An arginine stands at the edge of a largely nonpolar, helical patch on the target, a bacterial nucleotidyltransferase. A three-helix minibinder of 63 residues is modelled lying across this patch. All the structures and binding outcomes described here are computed, not measured.

Target sequence: MALEKERLQKKYKKAIDALATLQEALVDLNESQTLAQCAQRDPERLYKTFRDSLVQRFEYTFDTTWKYLGEYLPAQGRILEIKTPKAIFRECLKAKLLSEKEVIQAIKMVDHRNLTAHGYDELLVEEISGSIPVYAVLLGALLLRAKITE

Starting binder sequence: NSSSSSDFEEIEKKLEKLVKAFASGSDDDEILKLASFVVDEAMETKNIRAQILFYKVQRKLLQ

Predicted structure:
């Protein structure tokens, strides 16, 4: 019980820290063209550098968040038949940590996360990076709602 | 319509209330209801200023 709570708190902190880096990357990507102009750098190359960093931070934040929820939900007395991202987000719906509209976005987020393992296709990476702003807010809401008391 | 989004000033005022409620140690239920507003607006708006504001608010709430 005490060791399980301590492990859960460490995973929560890891997810919170990951989310902070993702939020910073979103701000940085939004500023990339202005920064390129100020530094007299190639704006397309700088944009793509920041975009790639954003995708990596999304992957890490997604991974640390669903893994935290995989420990949080059982600690709340819920039974997870399997520990996959989609199963966990569907259990979040039952636990009212996600609404029906939100779980639809969470499932799309899982599909996008799985696609990031396939290497760089410019059209795909642009589609994924364009969706990350919504995903970041959704992950933040999950962590707020699944906050450990004490 | 949805590209110009709802009134940004209204969104900003709502988010300021959420931050103030958190800072004053308000009821968790009120904080969670207002936090759900942030998610709903993020799904509807494509306004970059609003998106940056959502991240700033979430950082404060998770501190």
């Amino acid at each position: 019980m005490a060791l399980e709570k301590e492990r859960l708190q460490k995973k929560y902190k890891k997810a919170i820290d990951a989310l902070a880096t993702l939020q910073e990357a979103l701000v940085d990507l939004n500023e990339s063209q202005t920064l390129a102009q100020c530094a007299q750098r190639d704006p397309e190359r700088l944009y793509k550098t920041f975009r790639d960093s954003l995708v990596q931070r999304f992957e890490y934040t997604f991974d640390t968040t669903w893994k935290y929820l995989g420990e949080y939900l059982p600690a709340q007395g819920r039974i997870l038949e399997i520990k996959t991202p989609k199963a966990i987000f569907r259990e979040c719906l039952k636990a009212k940590l996600l609404s029906e509209k939100e779980v639809i976005q969470a499932i799309k987020m899982v599909d996008h996360r799985n696609l990031t393992a396939h290497g760089y296709d410019e059209l795909l990476v642009e589609e994924i990076s364009g969706s990350i702003p919504v995903y970041a807010v959704l992950l933040g809401a999950l962590l707020l709602r699944a906050k450990i008391t004490e | 319509n949805s590209s110009s989004s709802s009134d940004f000033e209204e969104i900003e005022k709502k988010l300021e209330k959420l931050v103030k409620a958190f800072a004053s140690g308000s009821d968790d239920d009120e904080i969670l209801k207002l936090a759900s507003f942030v998610v709903d607006e993020a799904m509807e708006t494509k306004n970059i200023r609003a998106q940056i504001l959502f991240y700033k608010v979430q950082r404060k709430l998770l501190q």

The arginine is the target's R145. The binder's second helix runs past it toward the target's K101 and E102, while the third helix covers the target's Q23, V137 and L144. Each mutant is made from, and compared with, the best design so far, called the parent sequence. Substitution positions always refer to the binder.

What is the expected affinity change for the mutant with R to Y at position 59 and L to V at position 62? A decrease. On the third helix, Y59 settles against the target's I16 and A20, but the shorter V62 keeps the target's I16 and L144 while losing L143. The binder's Q58 also loses its hydrogen bond to the target's Q23. Reduced nonpolar coverage may outweigh the new ring, though the two substitutions cannot be judged separately.

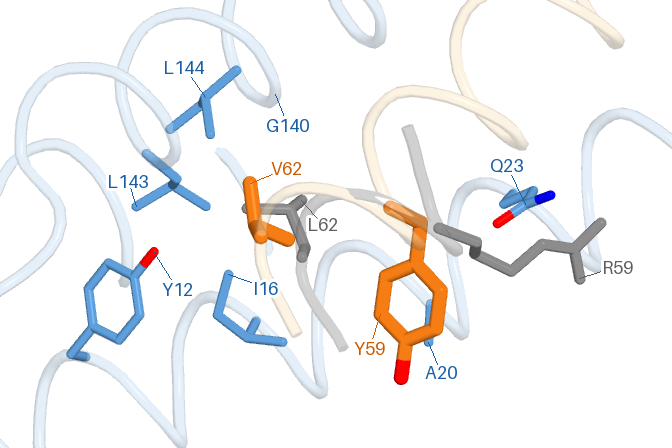
Positions 59 (R to Y) and 62 (L to V) near the target's I16, A20, L143 and L144, with old side chains gray, new ones orange and target residues blue. Dashes in these pictures mark polar contacts in a single prediction; the description keeps to bonds found in a majority of the models.

If S to Y at position 36 were adopted, would it be worth keeping? No, predicted binding declines sharply. S36, on the second helix, hydrogen bonds to the target's R145. With tyrosine there, the binder has no reliable placement, so new contacts cannot be read. The ring may simply be too large to sit beside the arginine.

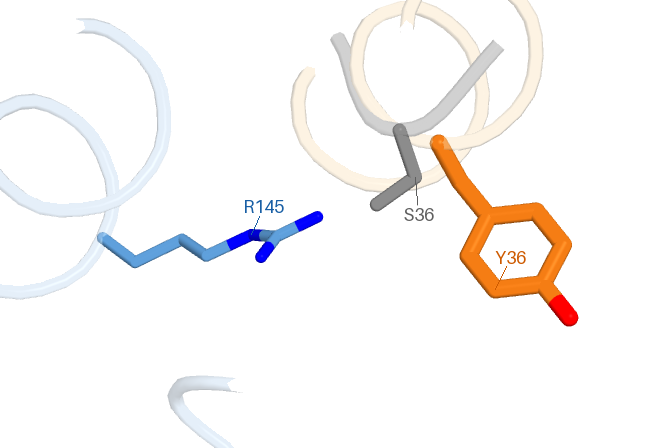
S to Y at position 36 beside the target's R145, with the mutant laid onto the parent's pose.

Can you tell whether M to E at position 43 improves affinity? It does not; predicted affinity drops steeply. M43, on the second helix, lies along the target's K101, E102 and Q105, and the mutant finds no dependable pose. Glutamate gives up a flexible nonpolar chain and could bring negative charge close to the target's E102.

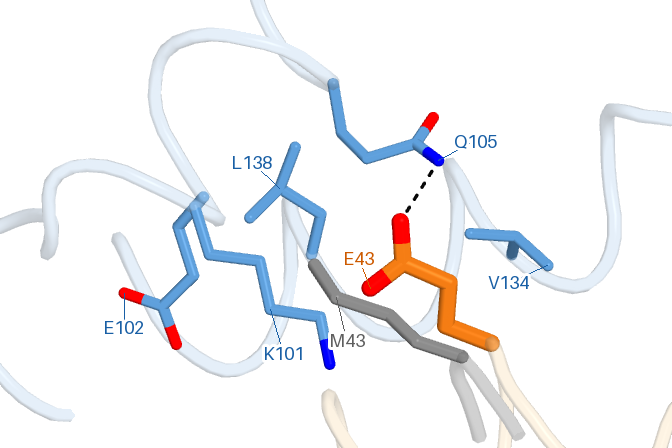
M to E at position 43, with the target's K101, E102 and Q105.

What do V to E at position 39 and E to D at position 44 do to the interaction? They are predicted to loosen it. V39 touches the target's E102 and V137. E39 forms a salt bridge with the target's R145, and D44 forms one with the target's K101, which E44 only brushes. However, E39 also sits near the like charge of E102 and against the nonpolar V137 and A141, and the binder's S36 loses its bond to R145. The salt bridges may not repay these costs.

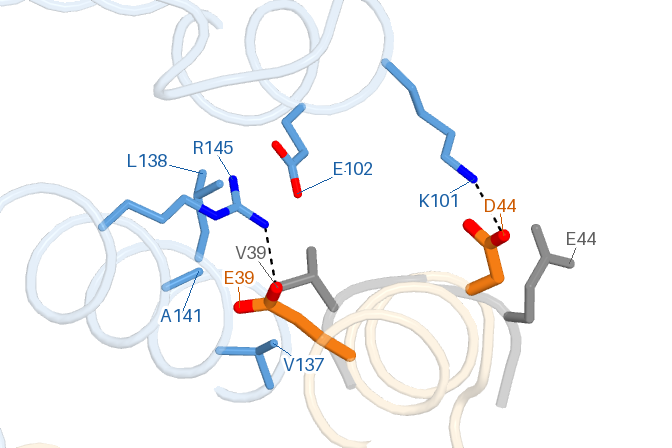
V to E at position 39 and E to D at position 44, with the target's K101, E102, V137 and R145.

Do D to K at position 40 and Q to A at position 58 make the binder stickier? No, far less sticky in the prediction, with no trustworthy pose. D40 pairs with the target's K101, although it lies near the target's E102, and lysine reverses that charge. Alanine removes the side chain with which Q58 hydrogen bonds to the target's Q23 and the backbone of V137. Either loss could be responsible.

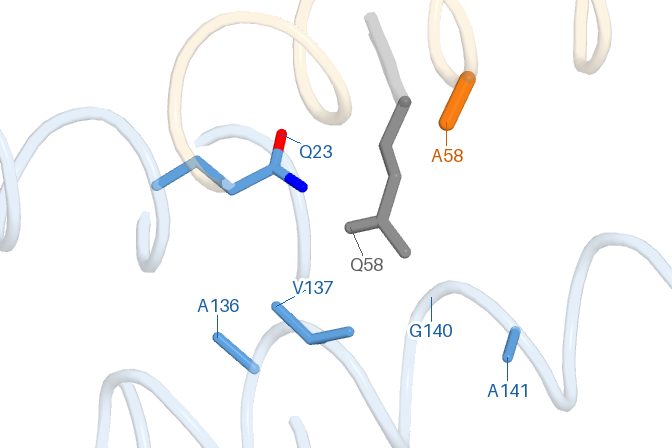
Q to A at position 58, with the target's Q23, V137 and G140.

Does Q to M at position 51 represent an improvement in binding? Yes, a predicted improvement. Q51, on the third helix, only grazes the target's P133, whereas M51 rests against it, a nonpolar chain plausibly suiting the proline ring. Nearby, the binder's Y55 gains a hydrogen bond to the backbone of P133 and contact with the target's A136. This mutant becomes the parent sequence.

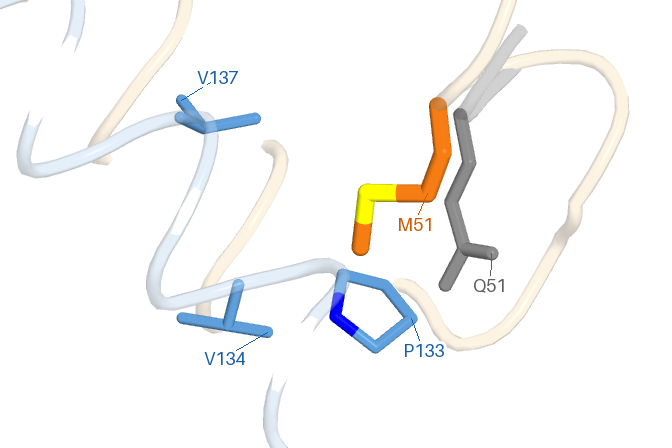
Q to M at position 51, with the target's P133, V134 and V137.

How is affinity expected to change with I to R at position 48 and Y to K at position 55? It decreases. R48 hydrogen bonds to the target's N30, which I48 merely touches. But Y55 spans the target's Q23, L26, A136 and V137 and bonds to the backbone of P133, while K55 retains only Q23. Losing the ring is the likelier cause, although the substitutions come together.

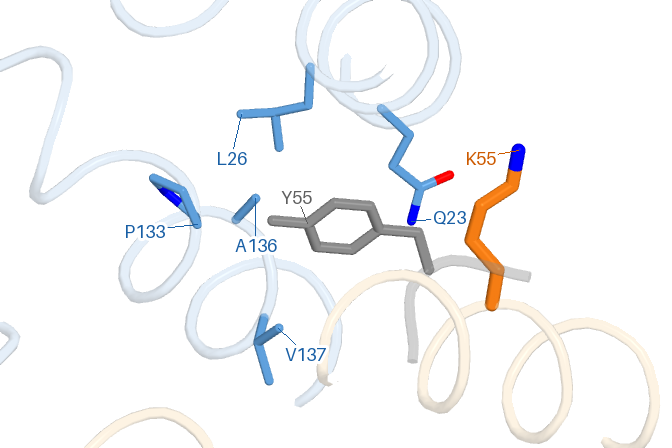
Y to K at position 55, with the target's Q23, L26, P133, A136 and V137.

Would V to I at position 39 be worth keeping? No, modelled binding declines. I39 holds on to the target's V137 and trades contact with E102 for A141. That looks harmless, and the contacts do not explain the decline, though room here may be limited.

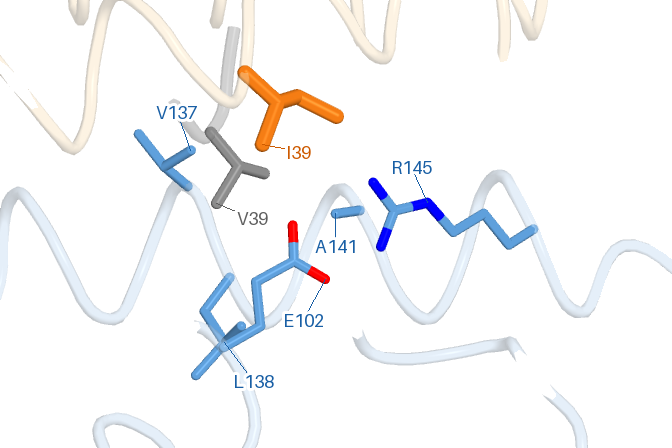
V to I at position 39, with the target's E102, V137 and A141.

Could you say whether Y in place of M at position 43 improves affinity? No, computed affinity drops a long way. Y43 keeps the target's Q105 and exchanges K101 for V134, and the whole binder shifts. A rigid ring may be unable to follow the surface as methionine does.

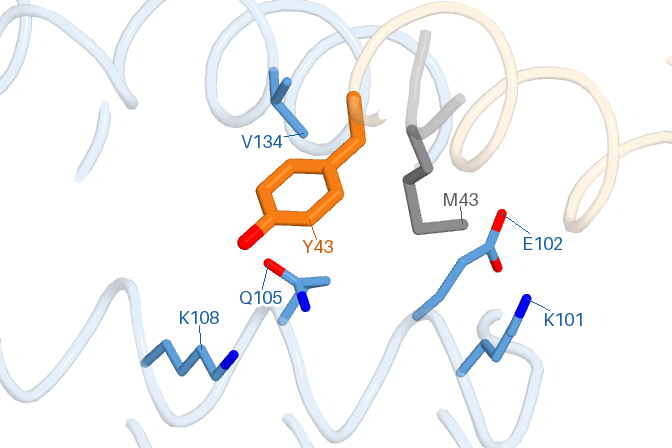
M to Y at position 43, with the target's K101, Q105 and V134.

What does M to A at position 43 do to the interaction? It loosens it greatly in the model. A43 no longer reaches the target's K101 or Q105 and only skims V134, while the binder's A42 loses the target's V137. With charged, aromatic and small replacements all faring badly, this position seems to need both length and flexible nonpolar surface.

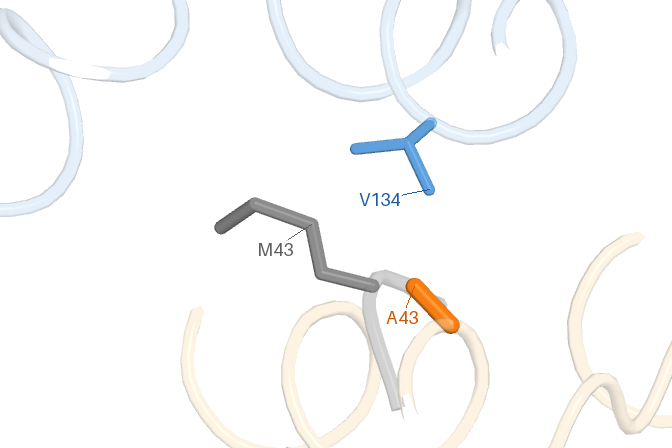
M to A at position 43 near the target's V134, with the old binder laid onto the new pose.

Do A to Y at position 35 and I to L at position 52 make the binder stickier? Yes, it is predicted to be stickier. A35, on the second helix, scarcely reaches the target. Y35 lies against the target's A141 and L144 and hydrogen bonds to the backbone of A141. L52 keeps the target's V27 and N30 and adds L26. Both appear to fill unused space, so they share the credit, and both enter the parent sequence.

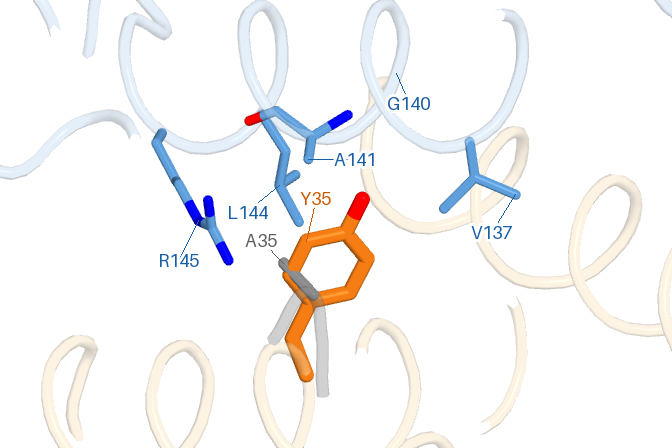
A to Y at position 35, with the target's A141, L144 and R145.

Is the mutant with S to M at position 2 and R to Q at position 59 an improvement? Yes, predicted binding improves. Position 2, on the first helix, makes no lasting target contact with either residue. R59 has a salt bridge with the target's E24, which Q59 exchanges for a hydrogen bond to the backbone of I16 and contact with A20. The binder's F22, D28 and L32 also close onto the target's I148. Q59 is the more obvious contributor, but is not tested alone. Both substitutions join the parent sequence.

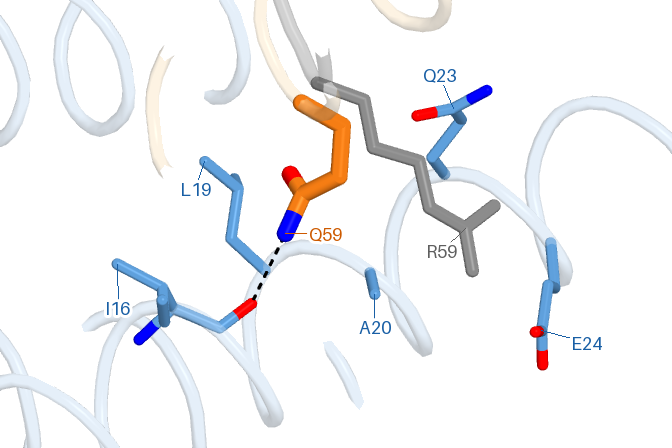
R to Q at position 59, with the target's I16, A20 and E24.

What affinity change is expected from I to V at position 31 and S to N at position 36? A decrease. N36 preserves the hydrogen bond to the target's R145, but the shorter V31 no longer reaches the target's I148, and the binder's F22 and D28 let go of it too. Losing that cover may be the cause, though the larger residue at 36 could also matter.

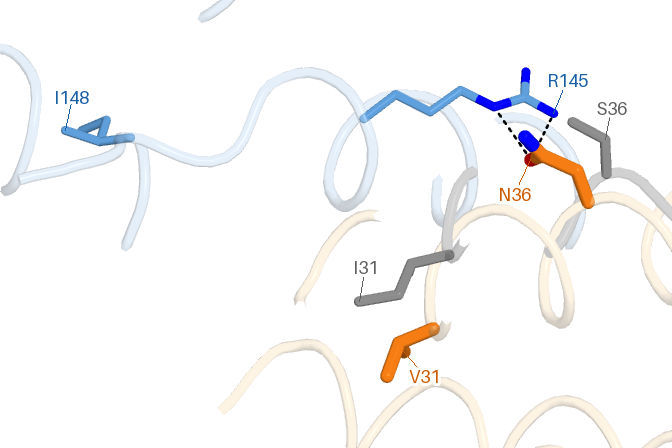
I to V at position 31 and S to N at position 36, with the target's R145 and I148.

If Y to Q at position 35 and M to V at position 51 were adopted, would they be worth keeping? No, predicted binding declines markedly. Q35 touches the target's L144 and hydrogen bonds to R145, but loses the tyrosine's contact and backbone bond with A141. V51 hardly reaches the target's P133, and several contacts with the target's I148 disappear. Both replacements probably leave space unfilled.

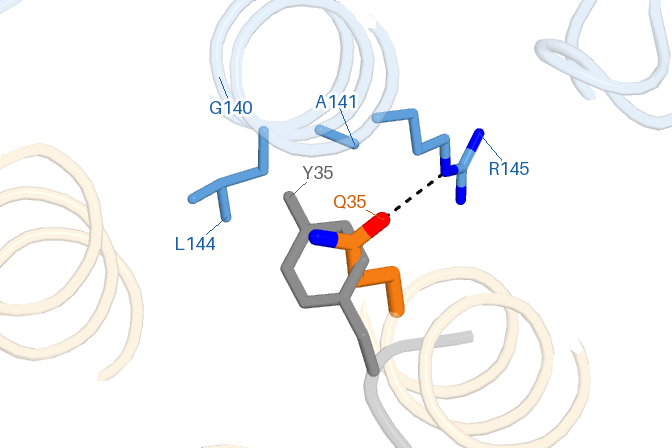
Y to Q at position 35, with the target's A141, L144 and R145.

Can you tell whether V to D at position 39 improves affinity? No, predicted affinity falls heavily, and no convincing pose emerges. In this parent sequence V39 only lightly touches the target's E102, V137, A141 and R145. Even so, an acid confined between a glutamate and nonpolar residues is likely to be costly.

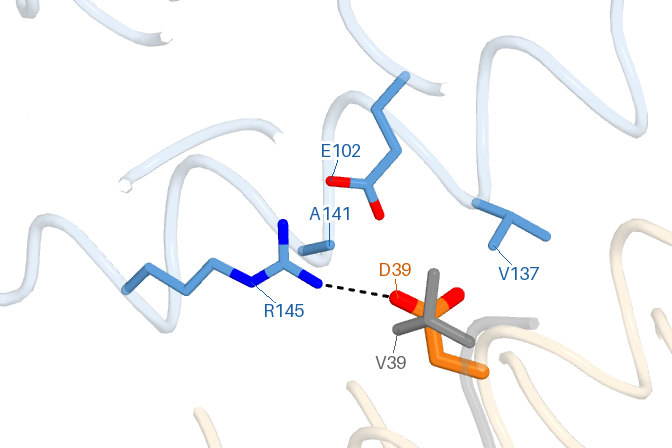
V to D at position 39, with the target's E102, V137, A141 and R145.

What does Q to D at position 63 do to the interaction? It is computed to loosen it. The binder's last residue brushes the target's I16 and K147 as glutamine, and only K147 as aspartate, forming no salt bridge. The binder's F22, D28 and L32 lose the target's I148, but the local contacts do not show why.

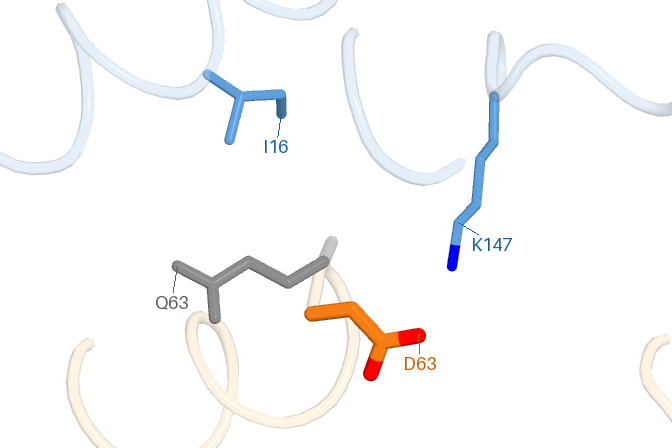
Q to D at position 63, with the target's I16 and K147.

Does L to E at position 62 make the binder stickier? No, much less sticky by prediction. L62 nestles among the target's I16, L143 and L144, with its backbone bonded to K147. E62 keeps I16 and hydrogen bonds to the target's Y12, but loses the rest. The binder's Y35 and Q59 also lose their bonds to the target's backbone. As the valine mutant hints, this spot seems to want a full-sized nonpolar side chain.

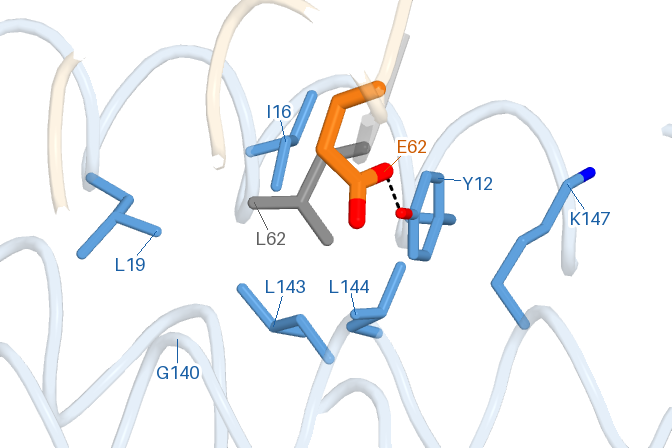
L to E at position 62, with the target's Y12, I16, L143, L144 and K147.

Do A to M at position 21 and Y to S at position 35 represent an improvement? No, a large predicted regression. Position 21, on the first helix, has no stable target contact before or after. S35 hydrogen bonds to the target's R145 but abandons A141 and L144, and contacts with the target's I148 are lost. As with glutamine, a bond to the arginine appears a poor exchange for the ring, although M21 may contribute.

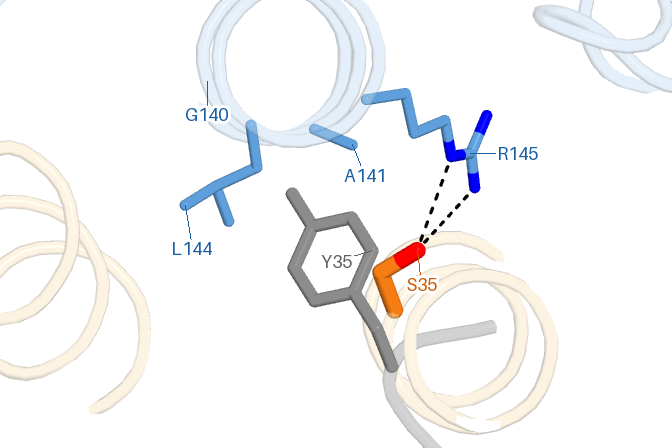
Y to S at position 35, with the target's A141, L144 and R145.

The best design overall carries S to M at position 2, A to Y at 35, Q to M at 51, I to L at 52 and R to Q at 59. It is predicted to bind far better than the starting binder, with a confidently modelled interface.

Final binder sequence: NMSSSSDFEEIEKKLEKLVKAFASGSDDDEILKLYSFVVDEAMETKNIRAMLLFYKVQQKLLQ

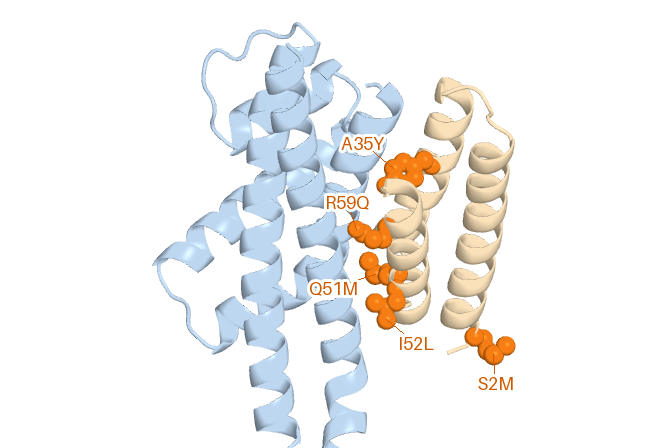
The whole final complex, with the target pale blue, the binder pale orange and side chains that differ from the start as orange spheres.

For this target, the predictions favor broad nonpolar coverage, supported by hydrogen bonds to its backbone. On the binder's second helix, they favor tyrosine at 35 against the target's A141 and L144, a small serine at 36 for R145, a compact valine at 39, and a flexible methionine at 43 by Q105 and V137. The binder's F22, D28, I31 and L32 cover the target's I148, and that cover thins in several mutants predicted to bind less well.

On the third helix, they favor methionine at 51 over the target's P133, tyrosine at 55 between L26 and V137, and leucine at 62 among I16, L143 and L144. Leucine at 52 and glutamine at 58 and 59 also belong to the favored design. The evidence is firmest at 39, 43 and 62, and for S36 and M51, where single substitutions are tested; much of the rest comes from pairs.

The predictions disfavor acids at 39, 43 and 62, aromatic rings at 36 and 43, and shorter side chains at 31, 35, 43, 51 and 62. They also caution against giving up nonpolar contact for a new salt bridge or hydrogen bond.